Biochemist: What surface of the target does this binder cover? The target is PrpF, a putative AcnD-accessory protein from Pseudomonadota, and the design is a 63-residue minibinder.

Target sequence: MPQIKIPAVYYRGGTSKGIFFKRTDLPAAAQQEGEARDKILLRVLGSPDPYGKQIDGLGNASSSTSKAVISDKSERADHDVDYLFGQVSIDKPFVDWSGNCGNLTAAVGTFAIEQGLVDKSKIPSDGICTVKIWQKNIGKTIIAHVPMQNGAVLETGDFELDGVIFRQPKYKSNF

Starting binder: LIKIPFIVPPNLEDPDDITYYIFLRDTDAQGNTTDRTVIADSPAEFARVSQAYFDKEAARRAQ

Folding the sequences together gives this model.
Amino acid sequence: MPQIKIPAVYYRGGTSKGIFFKRTDLPAAAQQEGEARDKILLRVLGSPDPYGKQIDGLGNASSSTSKAVISDKSERADHDVDYLFGQVSIDKPFVDWSGNCGNLTAAVGTFAIEQGLVDKSKIPSDGICTVKIWQKNIGKTIIAHVPMQNGAVLETGDFELDGVIFRQPKYKSNF
Amino acid sequence: LIKIPFIVPPNLEDPDDITYYIFLRDTDAQGNTTDRTVIADSPAEFARVSQAYFDKEAARRAQ
Repeated sequence: MPQIKIPAVYYRGGTSKGIFFKRTDLPAAAQQEGEARDKILLRVLGSPDPYGKQIDGLGNASSSTSKAVISDKSERADHDVDYLFGQVSIDKPFVDWSGNCGNLTAAVGTFAIEQGLVDKSKIPSDGICTVKIWQKNIGKTIIAHVPMQNGAVLETGDFELDGVIFRQPKYKSNF
Repeated sequence: LIKIPFIVPPNLEDPDDITYYIFLRDTDAQGNTTDRTVIADSPAEFARVSQAYFDKEAARRAQ
């Protein structure tokens, strides 16, 4: 049987944990919206689990730890990357694509740089790398200001976001 | 913000045969880093390894 190995990154930011994928690293059937994409995320996080424990996967039995992110080079000429957030239900076979996670948004710029999603000409060896992010769930622009040192992301330095995501109550369900 | 790169295993349908390849970067008191790969053969072992790393790295950064 051919192996389907998927590179991923498990991030913890604040109280949130999420699993990040490059879209092009997913199996071809899972690279677009549909059942195949949701099924992979459900299996990875250990959902559905009627006992709410997620012991068969990587979720930690709470909404703050049952999260997935898919990112890719942006299809938009005026953005660097696309960012798609999935809230993976713990006990139901369902992924909620209608919202965003502010805590994990902070990791998207770092992920994009480290995964080669940002044009190398835009990445300084030292200073601030500006990453323009299209948040696909809610149709908003986020500007990440990622500190760099010696060609690497400075994970303990100052980190700044512009265009922080706000809830839009009457249209949230269509994200 | 603490990260753990890893490989999702090919046989996700059998949780008793899942093998994760986990890539960790340890930082010592002088700021020197070393890389190691940990093999976890279950979600429970992945959870143990990842939680220990998150806690250690958070404590190191907090002093």

Structural biologist: It covers a strand near the target's N-terminus and the neighbouring helices. The binder's first strand pairs with that strand through backbone hydrogen bonds, and its helix lies alongside. All structures and binding effects here come from computation, so none is an experimental result.

Biochemist: What does the first round, K3Y+F6Y, do?

Structural biologist: It is predicted to impair binding severely. Originally, binder K3 forms salt bridges with target E114 and E155, while binder F6 sits among target A8, V9, Y10, I19 and L58. The variant cannot be placed reliably, so I can only infer that losing the charge, burying a hydroxyl, or both are costly.

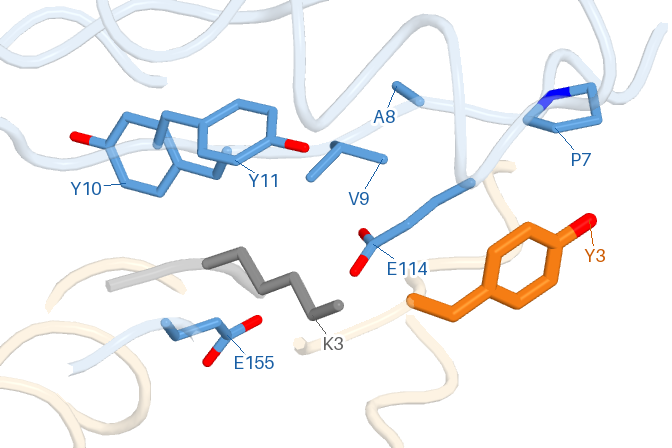
K3Y overlaid on the earlier pose near target Y11, E114 and E155, with the old side chain gray, the new one orange and target residues blue. Here and below, any dashes link polar atoms that lie close in one sampled model; the text counts only contacts that most of the models share.

Biochemist: And I2E+Y20L, on the starting design?

Structural biologist: That comes out far behind in the prediction. Binder I2 pairs its backbone with target R12, and binder Y20 rests against target L58. No trustworthy arrangement emerges afterwards. Glutamate favors strands less than isoleucine does, which might loosen the pairing, but the lost aromatic ring could also matter.

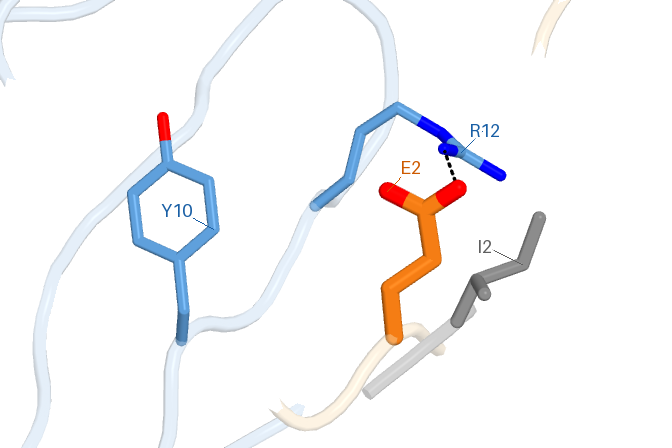
I2E beside target Y10 and R12.

Biochemist: How does I18V+Y20H fare?

Structural biologist: It underperforms badly in silico, and its placement is uncertain. Binder I18 has no lasting target contact to lose, although shortening it might disturb the binder's fold. Histidine at binder position 20 may be a poorer partner than tyrosine for the hydrophobic target L58.

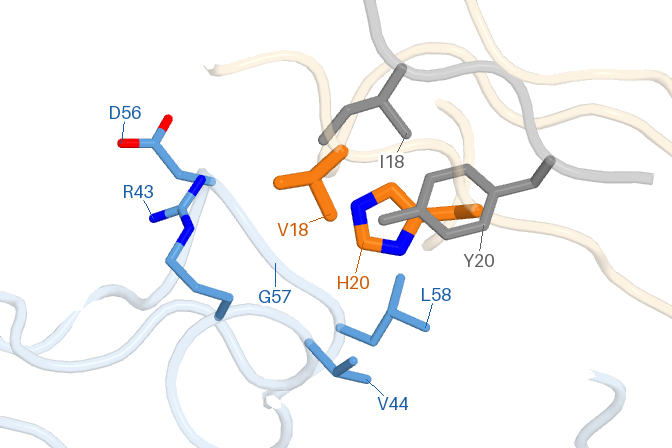
I18V+Y20H overlaid on the earlier pose near target R43, V44 and L58.

Biochemist: What about I2E+R61T?

Structural biologist: The modelled interaction gets much weaker, again without a dependable structure. Threonine cannot reproduce the salt bridge from binder R61 to target E155. Both rounds containing I2E fare poorly, which casts suspicion on it without isolating it. The starting sequence remains the best design so far.

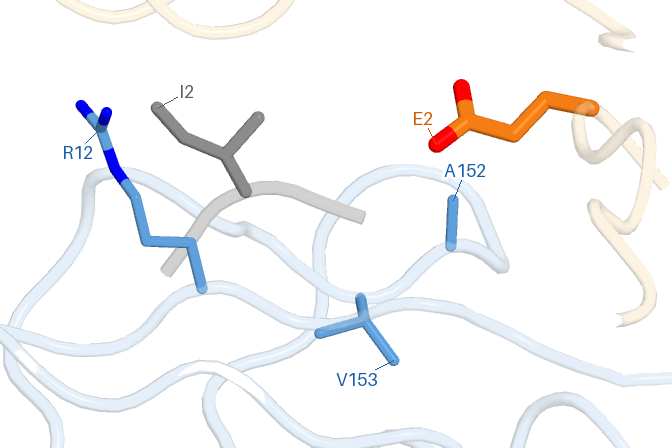
I2E overlaid on the earlier pose near target R12, A152 and V153.

Biochemist: What happens with P9E+A58E?

Structural biologist: It comes out far ahead in the prediction, and both replacements are carried forward. Binder P9 only grazes target I4, whereas E9 lies against target Q3 and K5. In the binder's helix, A58 scarcely reaches target R12, but the longer, negative E58 forms a salt bridge with it.

The binder also shifts, bringing its V8 against target V44 and its P10 and N11 to target R43, while a few strand contacts disappear. The gain could reflect the charge pair, the repositioning or both.

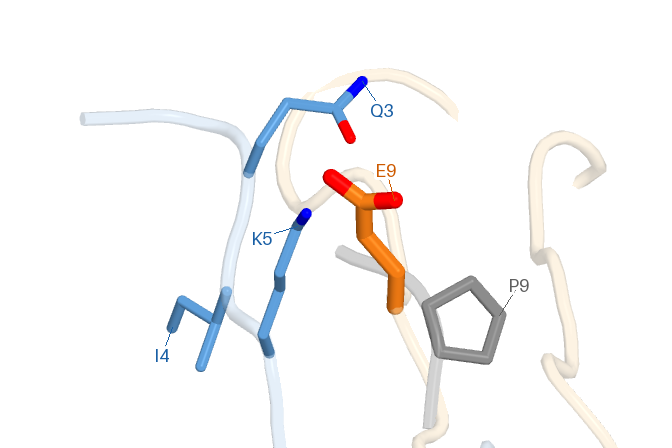
P9E beside target Q3, I4 and K5.

Biochemist: Building on that, what does F6L+P10F give?

Structural biologist: It is predicted to improve binding and becomes the best design so far. Binder L6 keeps the contacts phenylalanine had. Binder P10 touched only target R43, whereas F10 nestles among target I4, I6, I40, R43 and V44 and adds a backbone hydrogen bond to I4. Unlike proline, phenylalanine has a backbone NH to donate, and its ring suits this largely hydrophobic patch. That suggests position 10 drives the gain, though the replacements arrive together.

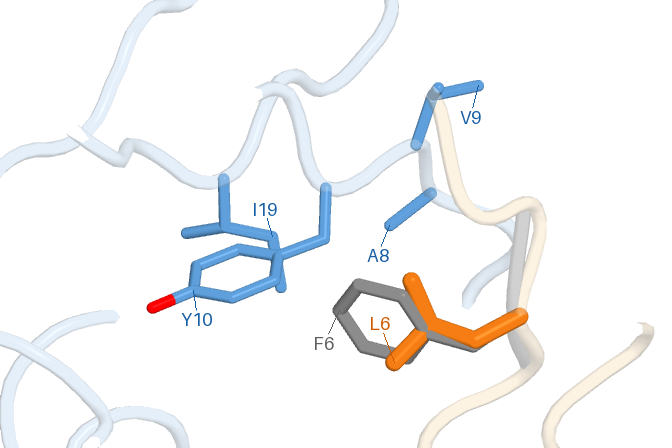
F6L beside target A8, V9, Y10 and I19.

Biochemist: How does K3V+E9A compare with that design?

Structural biologist: It is expected to be a weaker binder and is dropped. Binder V3 still touches target Y11 but loses lysine's salt bridge to target E114. Binder A9 retains the contacts with target Q3 and K5, so the missing charge pair is the more visible explanation.

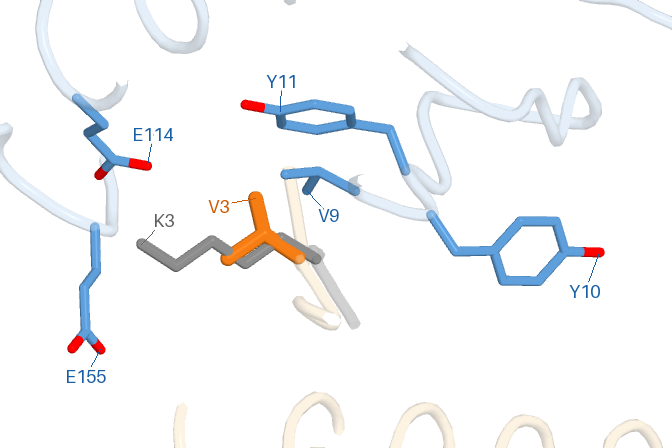
K3V near target Y11, E114 and E155.

Biochemist: And the round with L1Y+F10V?

Structural biologist: It falls far behind in the prediction. At binder position 1, tyrosine exchanges target A107 for F159 and hydrogen-bonds to target T110. Binder V10 keeps the backbone bond, but its side chain reaches only target R43. Valine is probably too short to fill the hydrophobic patch.

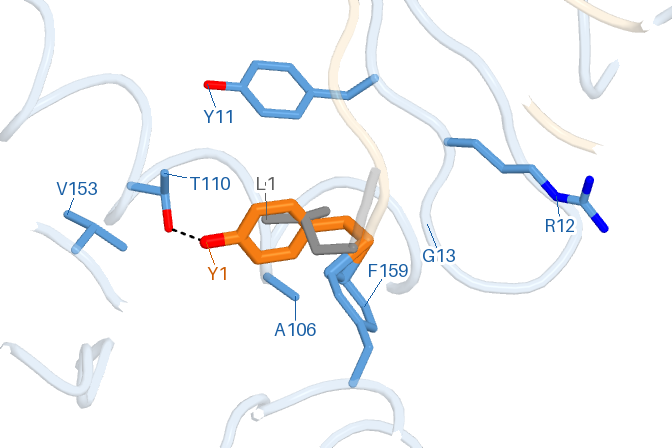
L1Y near target Y11, T110 and F159.

Biochemist: What about F10M+D14N?

Structural biologist: Predicted binding is about the same, so neither is kept. Binder M10 retains target I4, I40 and R43 while losing I6 and V44, suggesting that a long hydrophobic chain can stand in for the ring. Binder N14 makes the same backbone hydrogen bond to target R43 as aspartate.

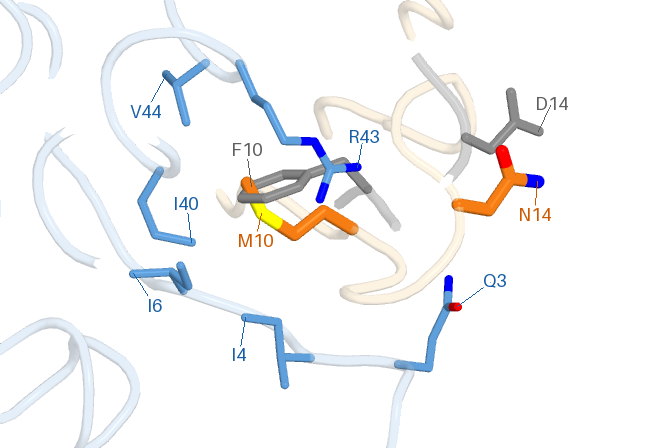
F10M+D14N near target I4, I40, R43 and V44.

Biochemist: What comes of L1K+A44D?

Structural biologist: It ties in silico, leaving the best design so far unchanged. Binder K1 trades target Y11 for F159 and keeps target A107 and T110. Binder A44 merely brushes target I55, while D44 meets target K53 and hydrogen-bonds to the backbone of target Q54. These new contacts bring no evident net benefit.

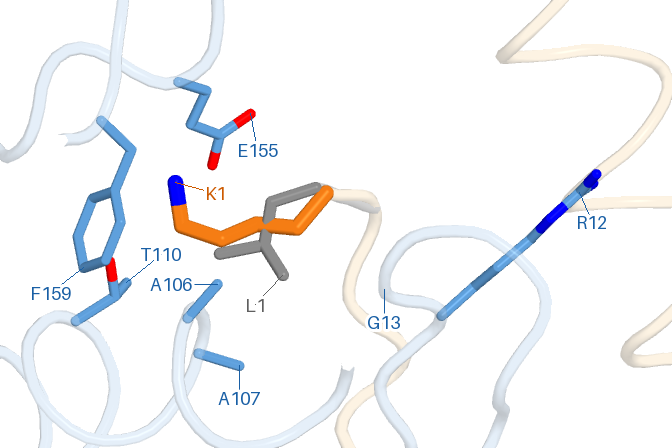
L1K near target A107, T110 and F159.

Biochemist: And I7A+A44M?

Structural biologist: The modelled interaction hardly changes, and the pair is set aside. Binder I7 only skims the target strand, and alanine still reaches target K5. Binder M44 makes fuller contact with target I55 than alanine does. Both positions seem peripheral.

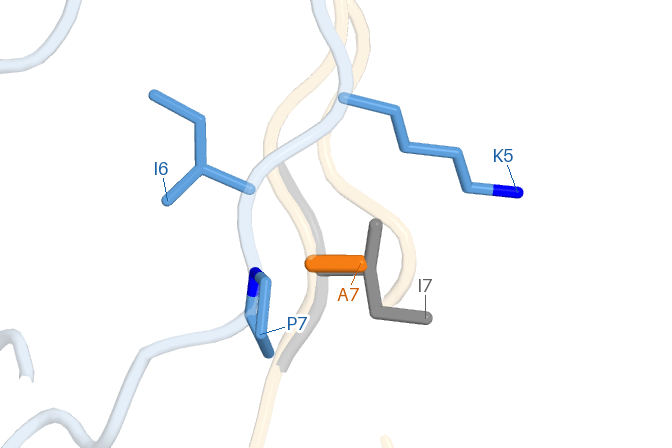
I7A beside target K5, I6 and P7.

Biochemist: What does N11W+L12Q do in the binder's loop?

Structural biologist: It is predicted to impair binding. Binder N11 and L12 both hydrogen-bond through their backbones to target R43, and the leucine also leans on target I4 and R43. Afterwards, binder W11 rests on target Q3, and binder Q12 hardly reaches target M1 and P2. Binder D14 loses its bond to that arginine too, so the loop appears to have let go.

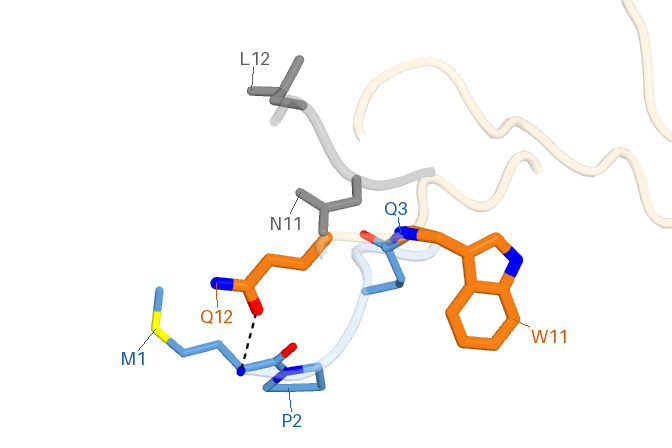
N11W+L12Q near target M1, P2 and Q3, with the old binder overlaid on the new pose.

Biochemist: How about L6F+P43H?

Structural biologist: It comes out level in the prediction and is not adopted. Binder F6 makes the same contacts as leucine, consistent with either fitting there. Binder P43 touches target I55, whereas H43 meets target L45 and G46, hydrogen-bonding to the L45 backbone without apparent advantage.

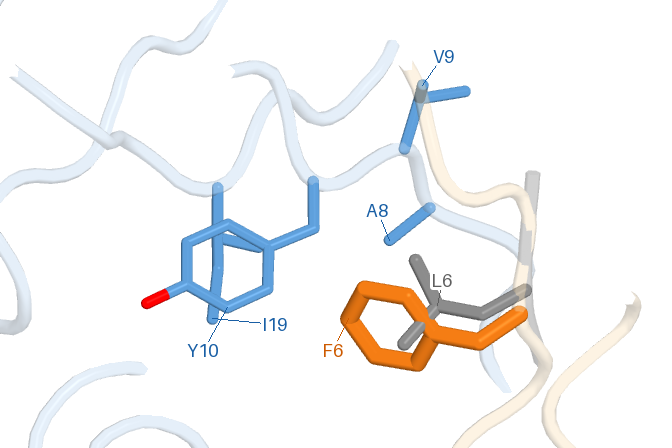
L6F beside target A8, V9, Y10 and I19.

Biochemist: What is the outcome for V8D+I18E?

Structural biologist: A far weaker binder is expected. Binder V8 pairs with the backbone of target I6 and touches target V44, while binder I18 lies against target R43. The variant has no reliable placement. Two carboxylates replacing hydrophobic side chains could be costly to bury, even near an arginine, and aspartate is a poor strand former.

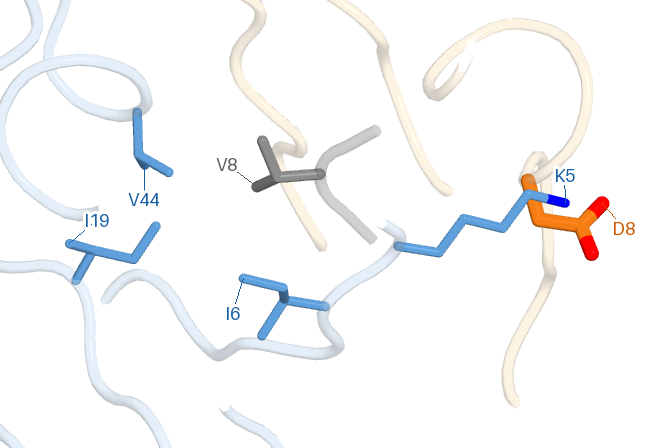
V8D overlaid on the earlier pose near target I6, I19 and V44.

Biochemist: And S50W+F54Q, in the binder's helix?

Structural biologist: That underperforms in silico. Binder F54 covers target Y10, R12 and K17, but glutamine retains only R12. Binder W50 reaches all three, where serine touched only Y10, yet binder L6 and V8 lose contact with target Y10 and V44, respectively. The bulky tryptophan may be unsettling the strand.

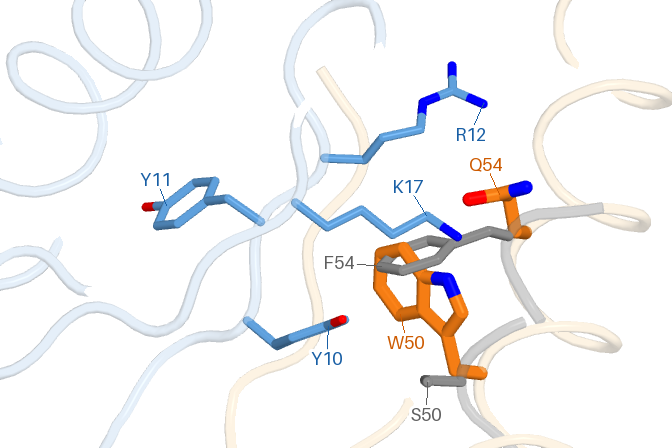
S50W+F54Q near target Y10, R12 and K17.

Biochemist: What does P5Y+V8Y give?

Structural biologist: The modelled interaction gets weaker. Binder P5 has only glancing contacts, while Y5 touches target V9 and hydrogen-bonds to target E114. Binder Y8 keeps valine's partners. However, binder L6 loses target Y10 and binder F10 loses target V44, so the added bulk may displace its neighbours.

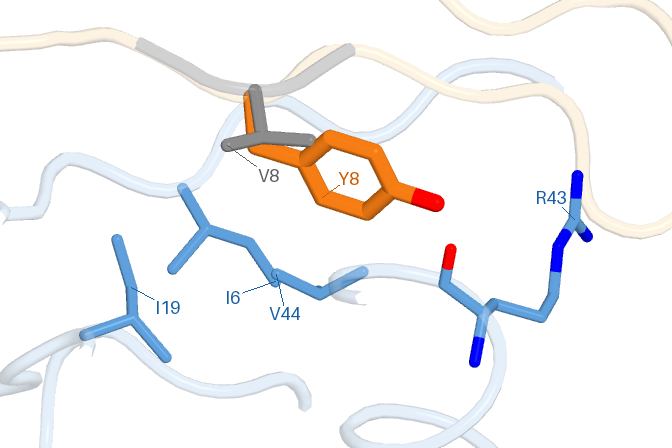
V8Y near target I6, I19, R43 and V44.

Biochemist: How does L6Q+I18P fare?

Structural biologist: It is predicted to impair binding greatly. Binder Q6 loses all of leucine's hydrophobic contacts, and its backbone bond moves from target A8 to Y10. Binder P18 retains little of isoleucine's contact with target R43. A polar group in a hydrophobic site and a proline within a strand are both plausible causes.

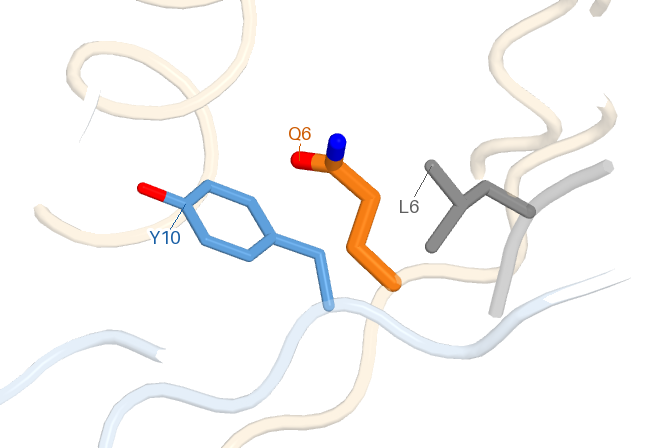
L6Q beside target Y10, with the old binder overlaid on the new pose.

Biochemist: Which design is best overall?

Structural biologist: The one carrying F6L+P9E+F10 from the strand replacements, that is F6L, P9E and P10F, together with A58E in the helix. It comes out far ahead of the start in the prediction, with a confidently modelled interface.

Final binder: LIKIPLIVEFNLEDPDDITYYIFLRDTDAQGNTTDRTVIADSPAEFARVSQAYFDKEEARRAQ

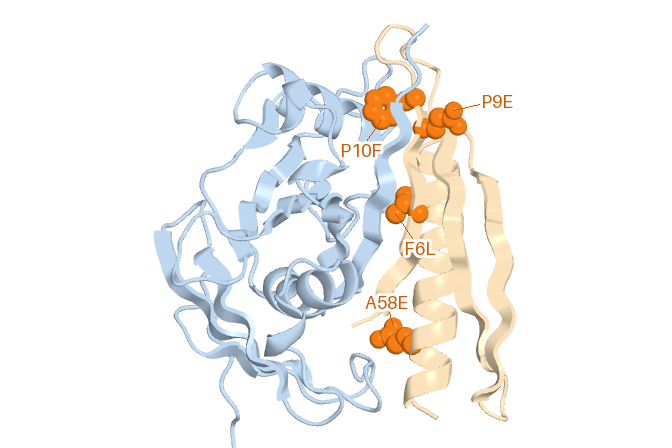
The whole final complex, with the target pale blue, the binder pale orange and side chains that differ from the start as orange spheres.

Biochemist: So what does this target want from a binder?

Structural biologist: The predictions favor a strand whose positions 2, 4, 6, 8 and 10 pair with the backbones of target R12, Y10, A8, I6 and I4. Since replacements come in pairs, individual preferences are inferences. On the binder, they point to leucine or phenylalanine at 6, a compact valine at 8, and phenylalanine or methionine at 10.

Around that core, they favor a binder loop that holds target R43, an aromatic ring at binder position 54 over target Y10, R12 and K17, and complementary charges, with binder K3, E58 and R61 facing target E114, R12 and E155, respectively. Binder positions 7, 43 and 44 appear tolerant.

They disfavor polar or charged replacements at binder positions 2, 6 and 8, a short side chain at 10, and extra bulk around 8 and 50. Every variant altering binder I18 or Y20 also falls far behind in the prediction, so both are safer left in place.